Scientist: The target is an ACP-like domain-containing protein from Pseudomonadota.

Target sequence: MKALKTLAPALVLGMALTGVAHAETMDARQADATTTKVRQTAYQCSIGGKVKVTYGLNKQNLPTYAKAHLGGKTRFLPINLAHSDIAGTSFGDENSWNIDTSALTLNNYHKADLMVQDPDSVIAYKNCRVIGTKKIKG

Starting nanobody sequence: QVQLVESGGGLVRPGGSLRLSCAASGSISSFYYMGWYRQAPGKQRELVARISRSGFLNYADSVKGRFTISRDNAKNAVYLQMNSLKPEDTAVYYCNALPSISSPDSYWGQGTQVTVSS

This is the structural model for those sequences.
Amino acid sequence: MKALKTLAPALVLGMALTGVAHAETMDARQADATTTKVRQTAYQCSIGGKVKVTYGLNKQNLPTYAKAHLGGKTRFLPINLAHSDIAGTSFGDENSWNIDTSALTLNNYHKADLMVQDPDSVIAYKNCRVIGTKKIKG
Amino acid sequence: QVQLVESGGGLVRPGGSLRLSCAASGSISSFYYMGWYRQAPGKQRELVARISRSGFLNYADSVKGRFTISRDNAKNAVYLQMNSLKPEDTAVYYCNALPSISSPDSYWGQGTQVTVSS
């Protein structure tokens, strides 16, 4: 318990089915709705080759999502706040593709490190260098 | 450089349990990921279980509910409790550690054999 608030603690009693996902991952609608700036970084990786990642950032210049074409589809991955800290920013969850970067901000997206894993945690992209950036919005 | 040494492997019957240990020669508290991979003869090395610096866990689908990874930063060690072992769990198990996302490489142990056989 002690988990969070608040109306929750005391409240929801005995039946609540939802509260299951205590993860702090922002859902896709919330991630999209709070995004005010969008940036794209192109990478060349020794594992996986080239990949472009589009980052969403909010008005505090903090990340909300990462988007990339992975495994034949465009994947929209909200930030995983429970797995994000000063060591790195994580996007996605245990049941999806996962993108990890250096602790991402508007001031460092152009040089952020990148690691991408598929839903089975197999490395898809790693050991990446930035080869270009693009301002999309904001 | 950090050295990783696995132990606790062996021969066990189906349904049995083993606990693998990975001892690190230095501090592991700041490592981004630590975990266990395995490789069976003729197969690619695959993730078994991983724990992040923040405690986020990943398990291969084939081991969920049977294996538990844990980390003891004070002892610089990572453990894999393997319950309800099956013949298909037979493999060499490797400890792995990624110091940071920016590290071009991760550290690997030399491996410990787990054999599940009647």

Colleague: All the structures and binding outcomes here come from computation, not measurement.

Scientist: Numbering sequentially along each chain, what does L98D in the nanobody's CDR3 do?

Colleague: It is predicted to weaken binding. Leu98 rests against the target's Met115, and with aspartate there is no reliable pose. A short, charged side chain is probably a poor partner for nonpolar methionine. The starting sequence remains the working design.

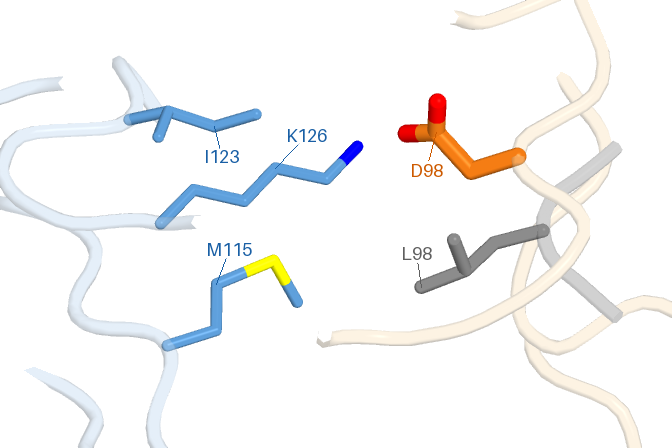
L98D near target Met115, Ile123 and Lys126, with the old side chain gray, the new one orange and the target's residues blue. Throughout, dashed lines are the polar contacts of just the one model drawn; the text goes by what most predictions agree on, which may be fewer bonds.

Scientist: What about F56Y/L57I in CDR2?

Colleague: The pair is predicted to strengthen binding greatly and becomes the working design. Phe56 lies against the target's His83 and Glu94, whereas Tyr56 contacts Asn80, Ala82 and His83 and hydrogen-bonds to Asn80. Binder residue 57 only grazes target Glu94 either way. The new hydroxyl is a plausible cause, but this variant cannot separate the changes.

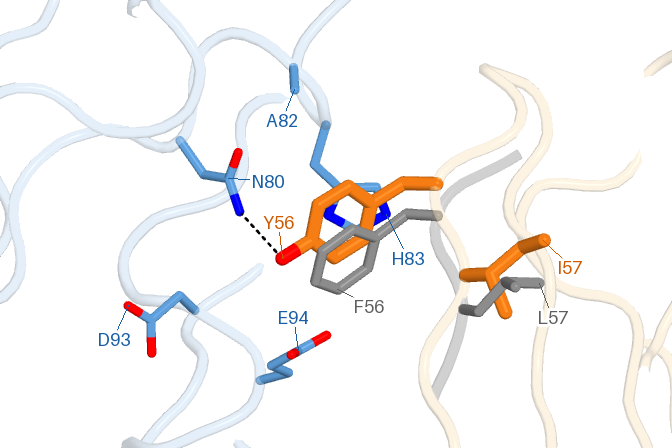
F56Y/L57I with target Asn80, Ala82, His83, Asp93 and Glu94.

Scientist: And I101M in CDR3?

Colleague: That is predicted to weaken binding sharply. Ile101 nestles against the target's Asp100, Thr101, Asp113 and Leu114, while the methionine variant has no dependable placement. Both residues are hydrophobic, so the site may need isoleucine's compact, branched shape.

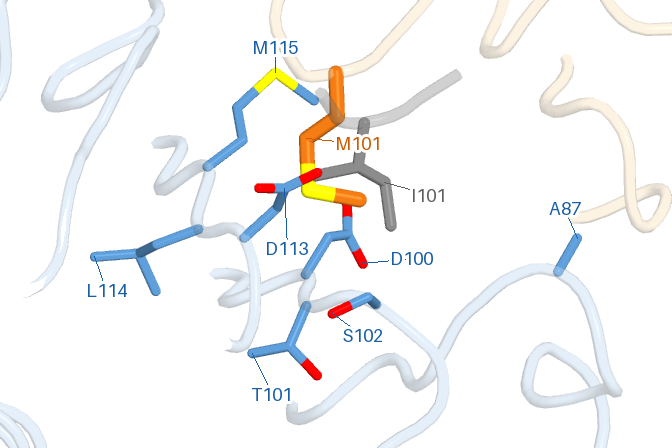
I101M among target residues including Asp100, Thr101, Asp113 and Leu114.

Scientist: How does Y33T in CDR1 fare?

Colleague: Binding is predicted to weaken greatly. Tyr33 lies against the target's His83, Asp100 and Met115 and hydrogen-bonds to Asp100. No convincing complex emerges with threonine, which has a hydroxyl too but probably lacks the reach and surface to replace the ring.

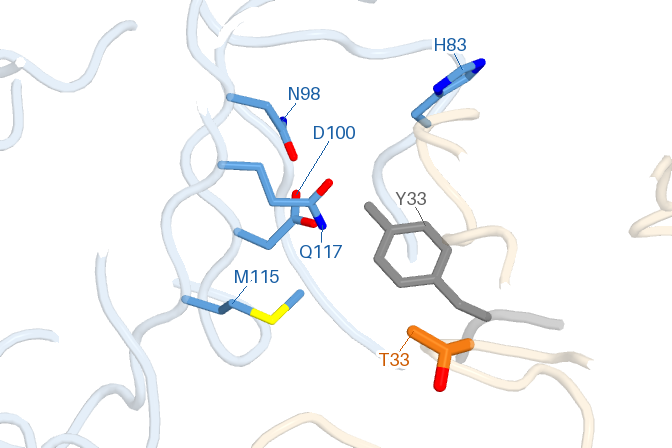
Y33T with target His83, Asn98, Asp100, Met115 and Gln117.

Scientist: What happens with P104Y in CDR3?

Colleague: It is predicted to weaken binding substantially. Pro104 only brushes the target's Lys126, and the tyrosine variant cannot be placed with confidence. So light a contact does not explain the loss, though there may be too little room for a large ring.

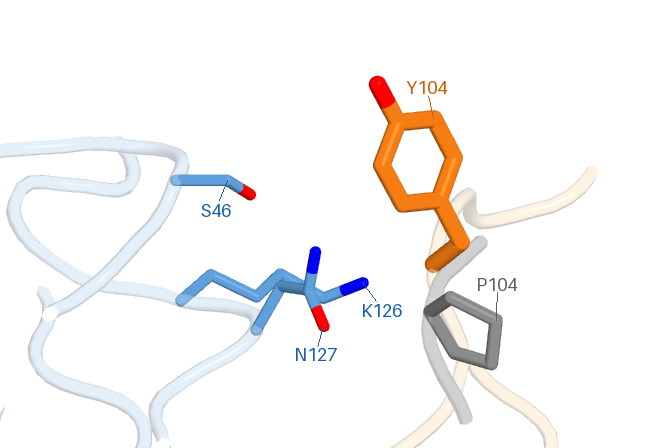
P104Y near target Ser46, Lys126 and Asn127.

Scientist: And S54N in CDR2?

Colleague: This change is predicted to strengthen binding, and it joins the working design. Ser54 hydrogen-bonds to the backbone of target Ala82. Asn54 keeps that bond and also leans on target Asp85, so the longer polar side chain appears to add contact without giving up the existing interaction.

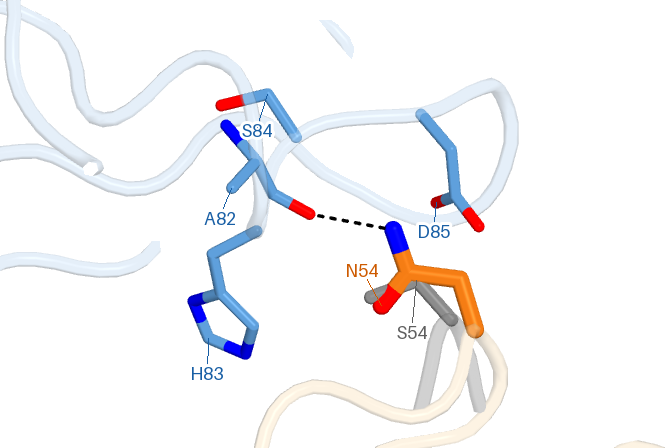
S54N with target Ala82, His83, Ser84 and Asp85.

Scientist: What does R50N/N58G do in the same loop?

Colleague: Together they are predicted to weaken binding severely. Arg50 hydrogen-bonds to the target's Gln117 and Asn58 sits against its Glu94, but the variant has no trustworthy pose. Asparagine may be too short at position 50, and glycine removes the side chain at 58. Either or both could be responsible.

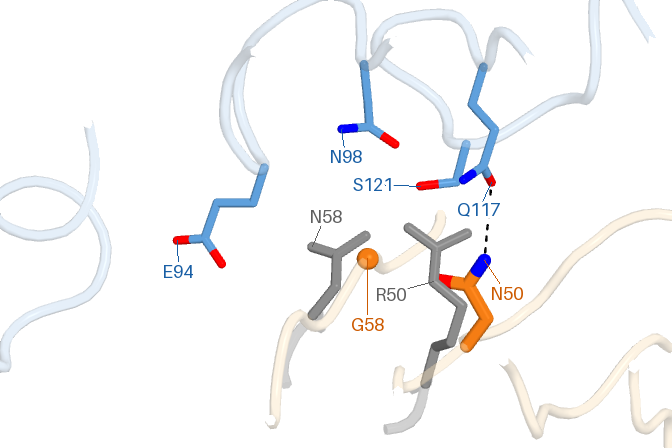
R50N/N58G with target Glu94, Asn98, Gln117 and Ser121.

Scientist: How about P104W?

Colleague: Tryptophan is predicted to weaken binding by a wide margin. Proline's faint contact with target Lys126 gives way to an uncertain complex, as it does with tyrosine. That supports the inference that this part of CDR3 cannot accommodate bulky aromatics.

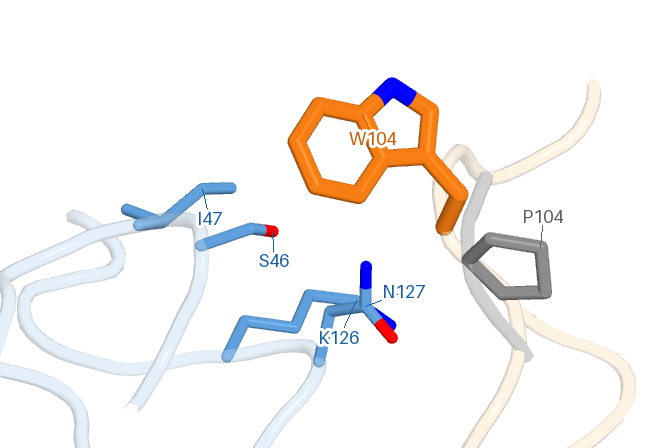
P104W laid onto the earlier design's pose, near target Ser46, Ile47, Lys126 and Asn127.

Scientist: And R50F?

Colleague: On its own, it is predicted to weaken binding drastically, leaving no reliable pose. Phenylalanine's side chain cannot replace the hydrogen bond from Arg50 to target Gln117. This position seems to need a long, polar donor, which would also fit the result with asparagine.

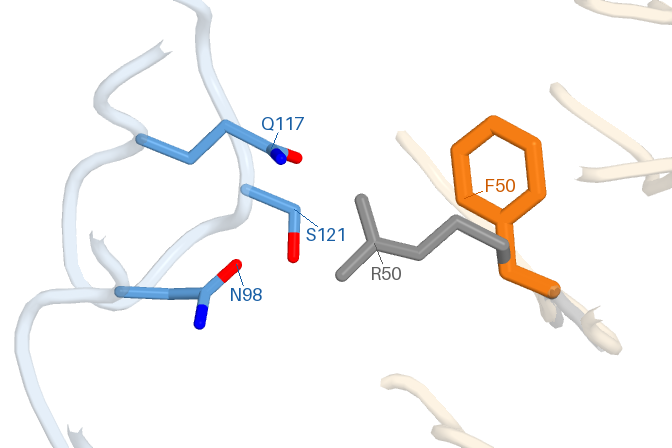
R50F laid onto the earlier design's pose, near target Asn98, Gln117 and Ser121.

Scientist: What about S103D in CDR3?

Colleague: Binding is predicted to weaken sharply. Asp103 keeps serine's backbone hydrogen bond to target Lys126, but the binder's Ile101 loses contact with target Leu114. An acid near a lysine might look attractive, yet it may shift the loop or be repelled by target Asp113. The contacts only partly explain a loss this large.

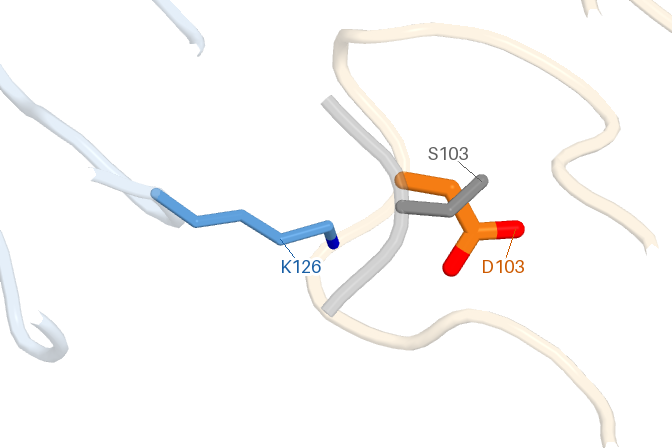
S103D beside target Lys126.

Scientist: What comes of N58K in CDR2?

Colleague: It is predicted to strengthen binding and enters the working design. Asn58 rests on the target's Glu94, whereas Lys58 hydrogen-bonds to the backbone of target Pro119 and to Ser121. Lysine's length probably brings that loop within reach, and its positive charge may suit a stretch that includes target Asp118 and Asp120.

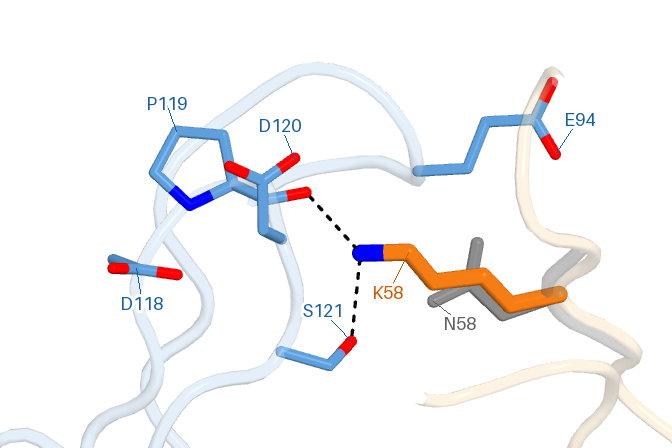
N58K with target Glu94, Asp118, Pro119, Asp120 and Ser121.

Scientist: And Y56F/P104S?

Colleague: The combination is predicted to weaken binding greatly. Phe56 keeps contact with target His83 but loses tyrosine's hold on Asn80 and Ala82, including the hydrogen bond to Asn80. In the current working design, Pro104 makes a backbone hydrogen bond to target Asn127, while Ser104 only skims Lys126 and Asn127. Both sites lose something, so this variant alone cannot apportion the effect.

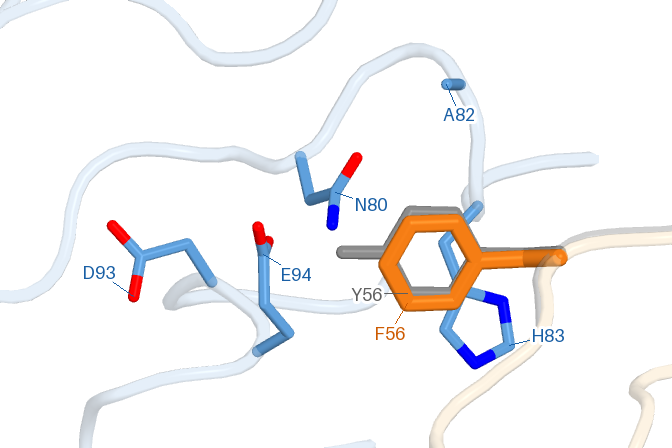
Y56F with target Asn80, Ala82, His83, Asp93 and Glu94.

Scientist: What does I101M do now that the binder carries Asn54 and Lys58?

Colleague: Again it is predicted to weaken binding severely. Isoleucine's fit against target Asp100, Thr101, Asp113 and Leu114 is replaced by an unreliable pose. The gains in CDR2 apparently cannot compensate for disturbing this CDR3 contact.

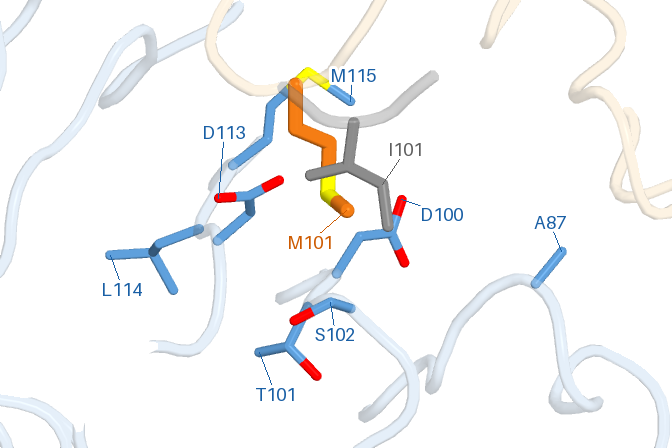
I101M with target Ala87, Asp100, Thr101, Ser102, Asp113, Leu114 and Met115.

Scientist: How does S52L/Y56F in CDR2 turn out?

Colleague: These changes are predicted to weaken binding substantially, with no credible placement. Ser52 just touches target His83, so leucine could crowd that spot, while phenylalanine lacks the hydroxyl with which Tyr56 can bond to target Asn80. Leucine's own effect remains unresolved.

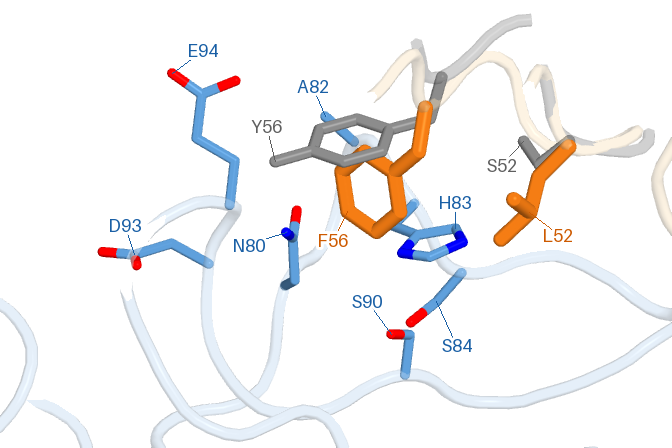
S52L/Y56F laid onto the earlier design's pose, with target residues including Asn80, Ala82 and His83.

Scientist: And Y56F by itself?

Colleague: Removing that hydroxyl alone is predicted to weaken binding greatly. The ring gives up target Asn80 and Ala82 and lies against His83 and Glu94. Elsewhere, the binder's Tyr33 loses its hydrogen bond and packing with target His83, and its Asn54 loses contact with target Asp85, although Lys58 gains contact with target Glu94.

The hydroxyl therefore seems to help seat the neighboring contacts too. Since Ile57 is still present, this also points to tyrosine as the main source of the earlier F56Y/L57I gain.

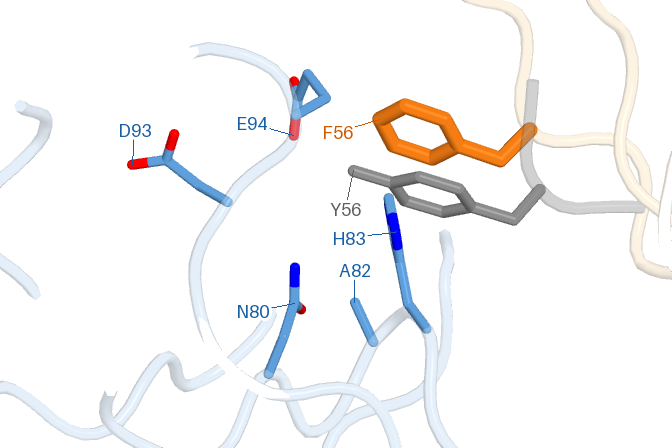
Y56F near target Asn80, Ala82, His83, Asp93 and Glu94.

Scientist: What about P104S by itself?

Colleague: It is predicted to leave binding about the same, so the working design keeps proline. The backbone hydrogen bond to target Asn127 gives way to glancing contacts with Lys126 and Asn127, at little apparent cost. That suggests the large aromatics suffer from their bulk more than from losing proline, and that Y56F drives the loss in Y56F/P104S.

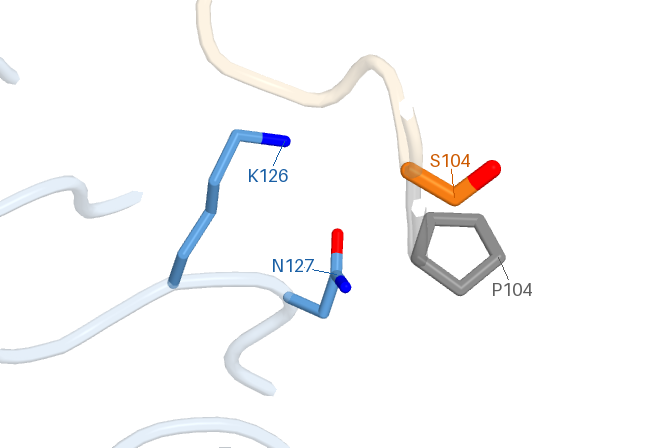
P104S beside target Lys126 and Asn127.

Scientist: And Y56F/I101M together?

Colleague: The pair is predicted to weaken binding sharply, as each change does separately. It disturbs both Tyr56's site at target Asn80, Ala82 and His83 and Ile101's site at target Asp100, Thr101, Asp113 and Leu114. No dependable pose remains, and neither change shows any sign of offsetting the other.

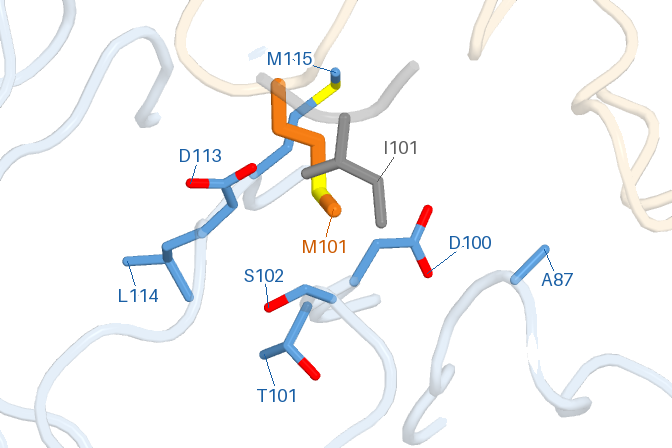
I101M with surrounding target residues, including Asp100, Thr101, Asp113 and Leu114.

Scientist: What does R50K do?

Colleague: Binding is predicted to stay essentially unchanged, and Arg50 is retained. Lys50 preserves the hydrogen bond to target Gln117 and adds one to target Ser121, without a clear benefit. Unlike asparagine or phenylalanine, lysine shares arginine's length and positively charged donor group, which probably explains why it is tolerated.

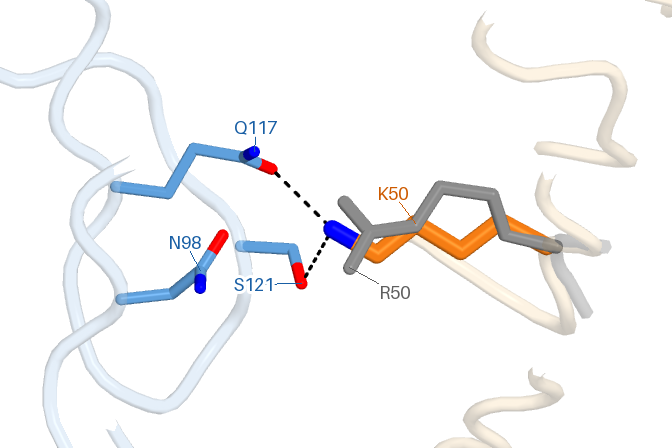
R50K with target Asn98, Gln117 and Ser121.

Scientist: Which design is best overall?

Colleague: The one carrying S54N/F56Y/L57I/N58K, all in CDR2. It is predicted to bind far more strongly than the starting nanobody, and its modelled interface is confident.

Final sequence: QVQLVESGGGLVRPGGSLRLSCAASGSISSFYYMGWYRQAPGKQRELVARISRNGYIKYADSVKGRFTISRDNAKNAVYLQMNSLKPEDTAVYYCNALPSISSPDSYWGQGTQVTVSS

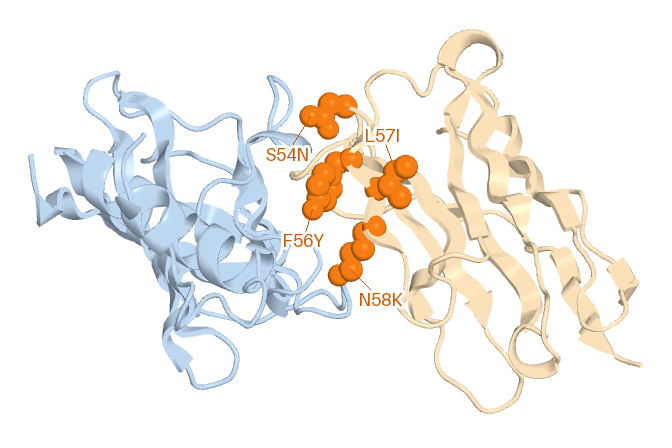
The whole final complex, with the target pale blue, the binder pale orange and the side chains that differ from the start as orange spheres.

Scientist: So what does this target want from a binder?

Colleague: The predictions favor tyrosines at binder positions 33 and 56, both against target His83. Tyr33 also hydrogen-bonds to target Asn98 and Asp100, and Tyr56 to Asn80. Around them, they favor asparagine at 54 for target Ala82 and Asp85, arginine or lysine at 50 for Gln117, and lysine at 58 for Pro119 and Ser121. In CDR3, they favor leucine at 98 against target Met115, branched isoleucine at 101, serine at 103 and a small residue such as proline or serine at 104.

The final model also has the binder's Tyr32 bonding to target Asp100, and salt bridges from its Arg53 and Lys64 to target Asp85 and Glu94, though no variant tests those positions. The predictions argue against aspartate at binder positions 98 or 103, threonine at 33, phenylalanine at 50 or 56, methionine at 101 and large aromatics at 104.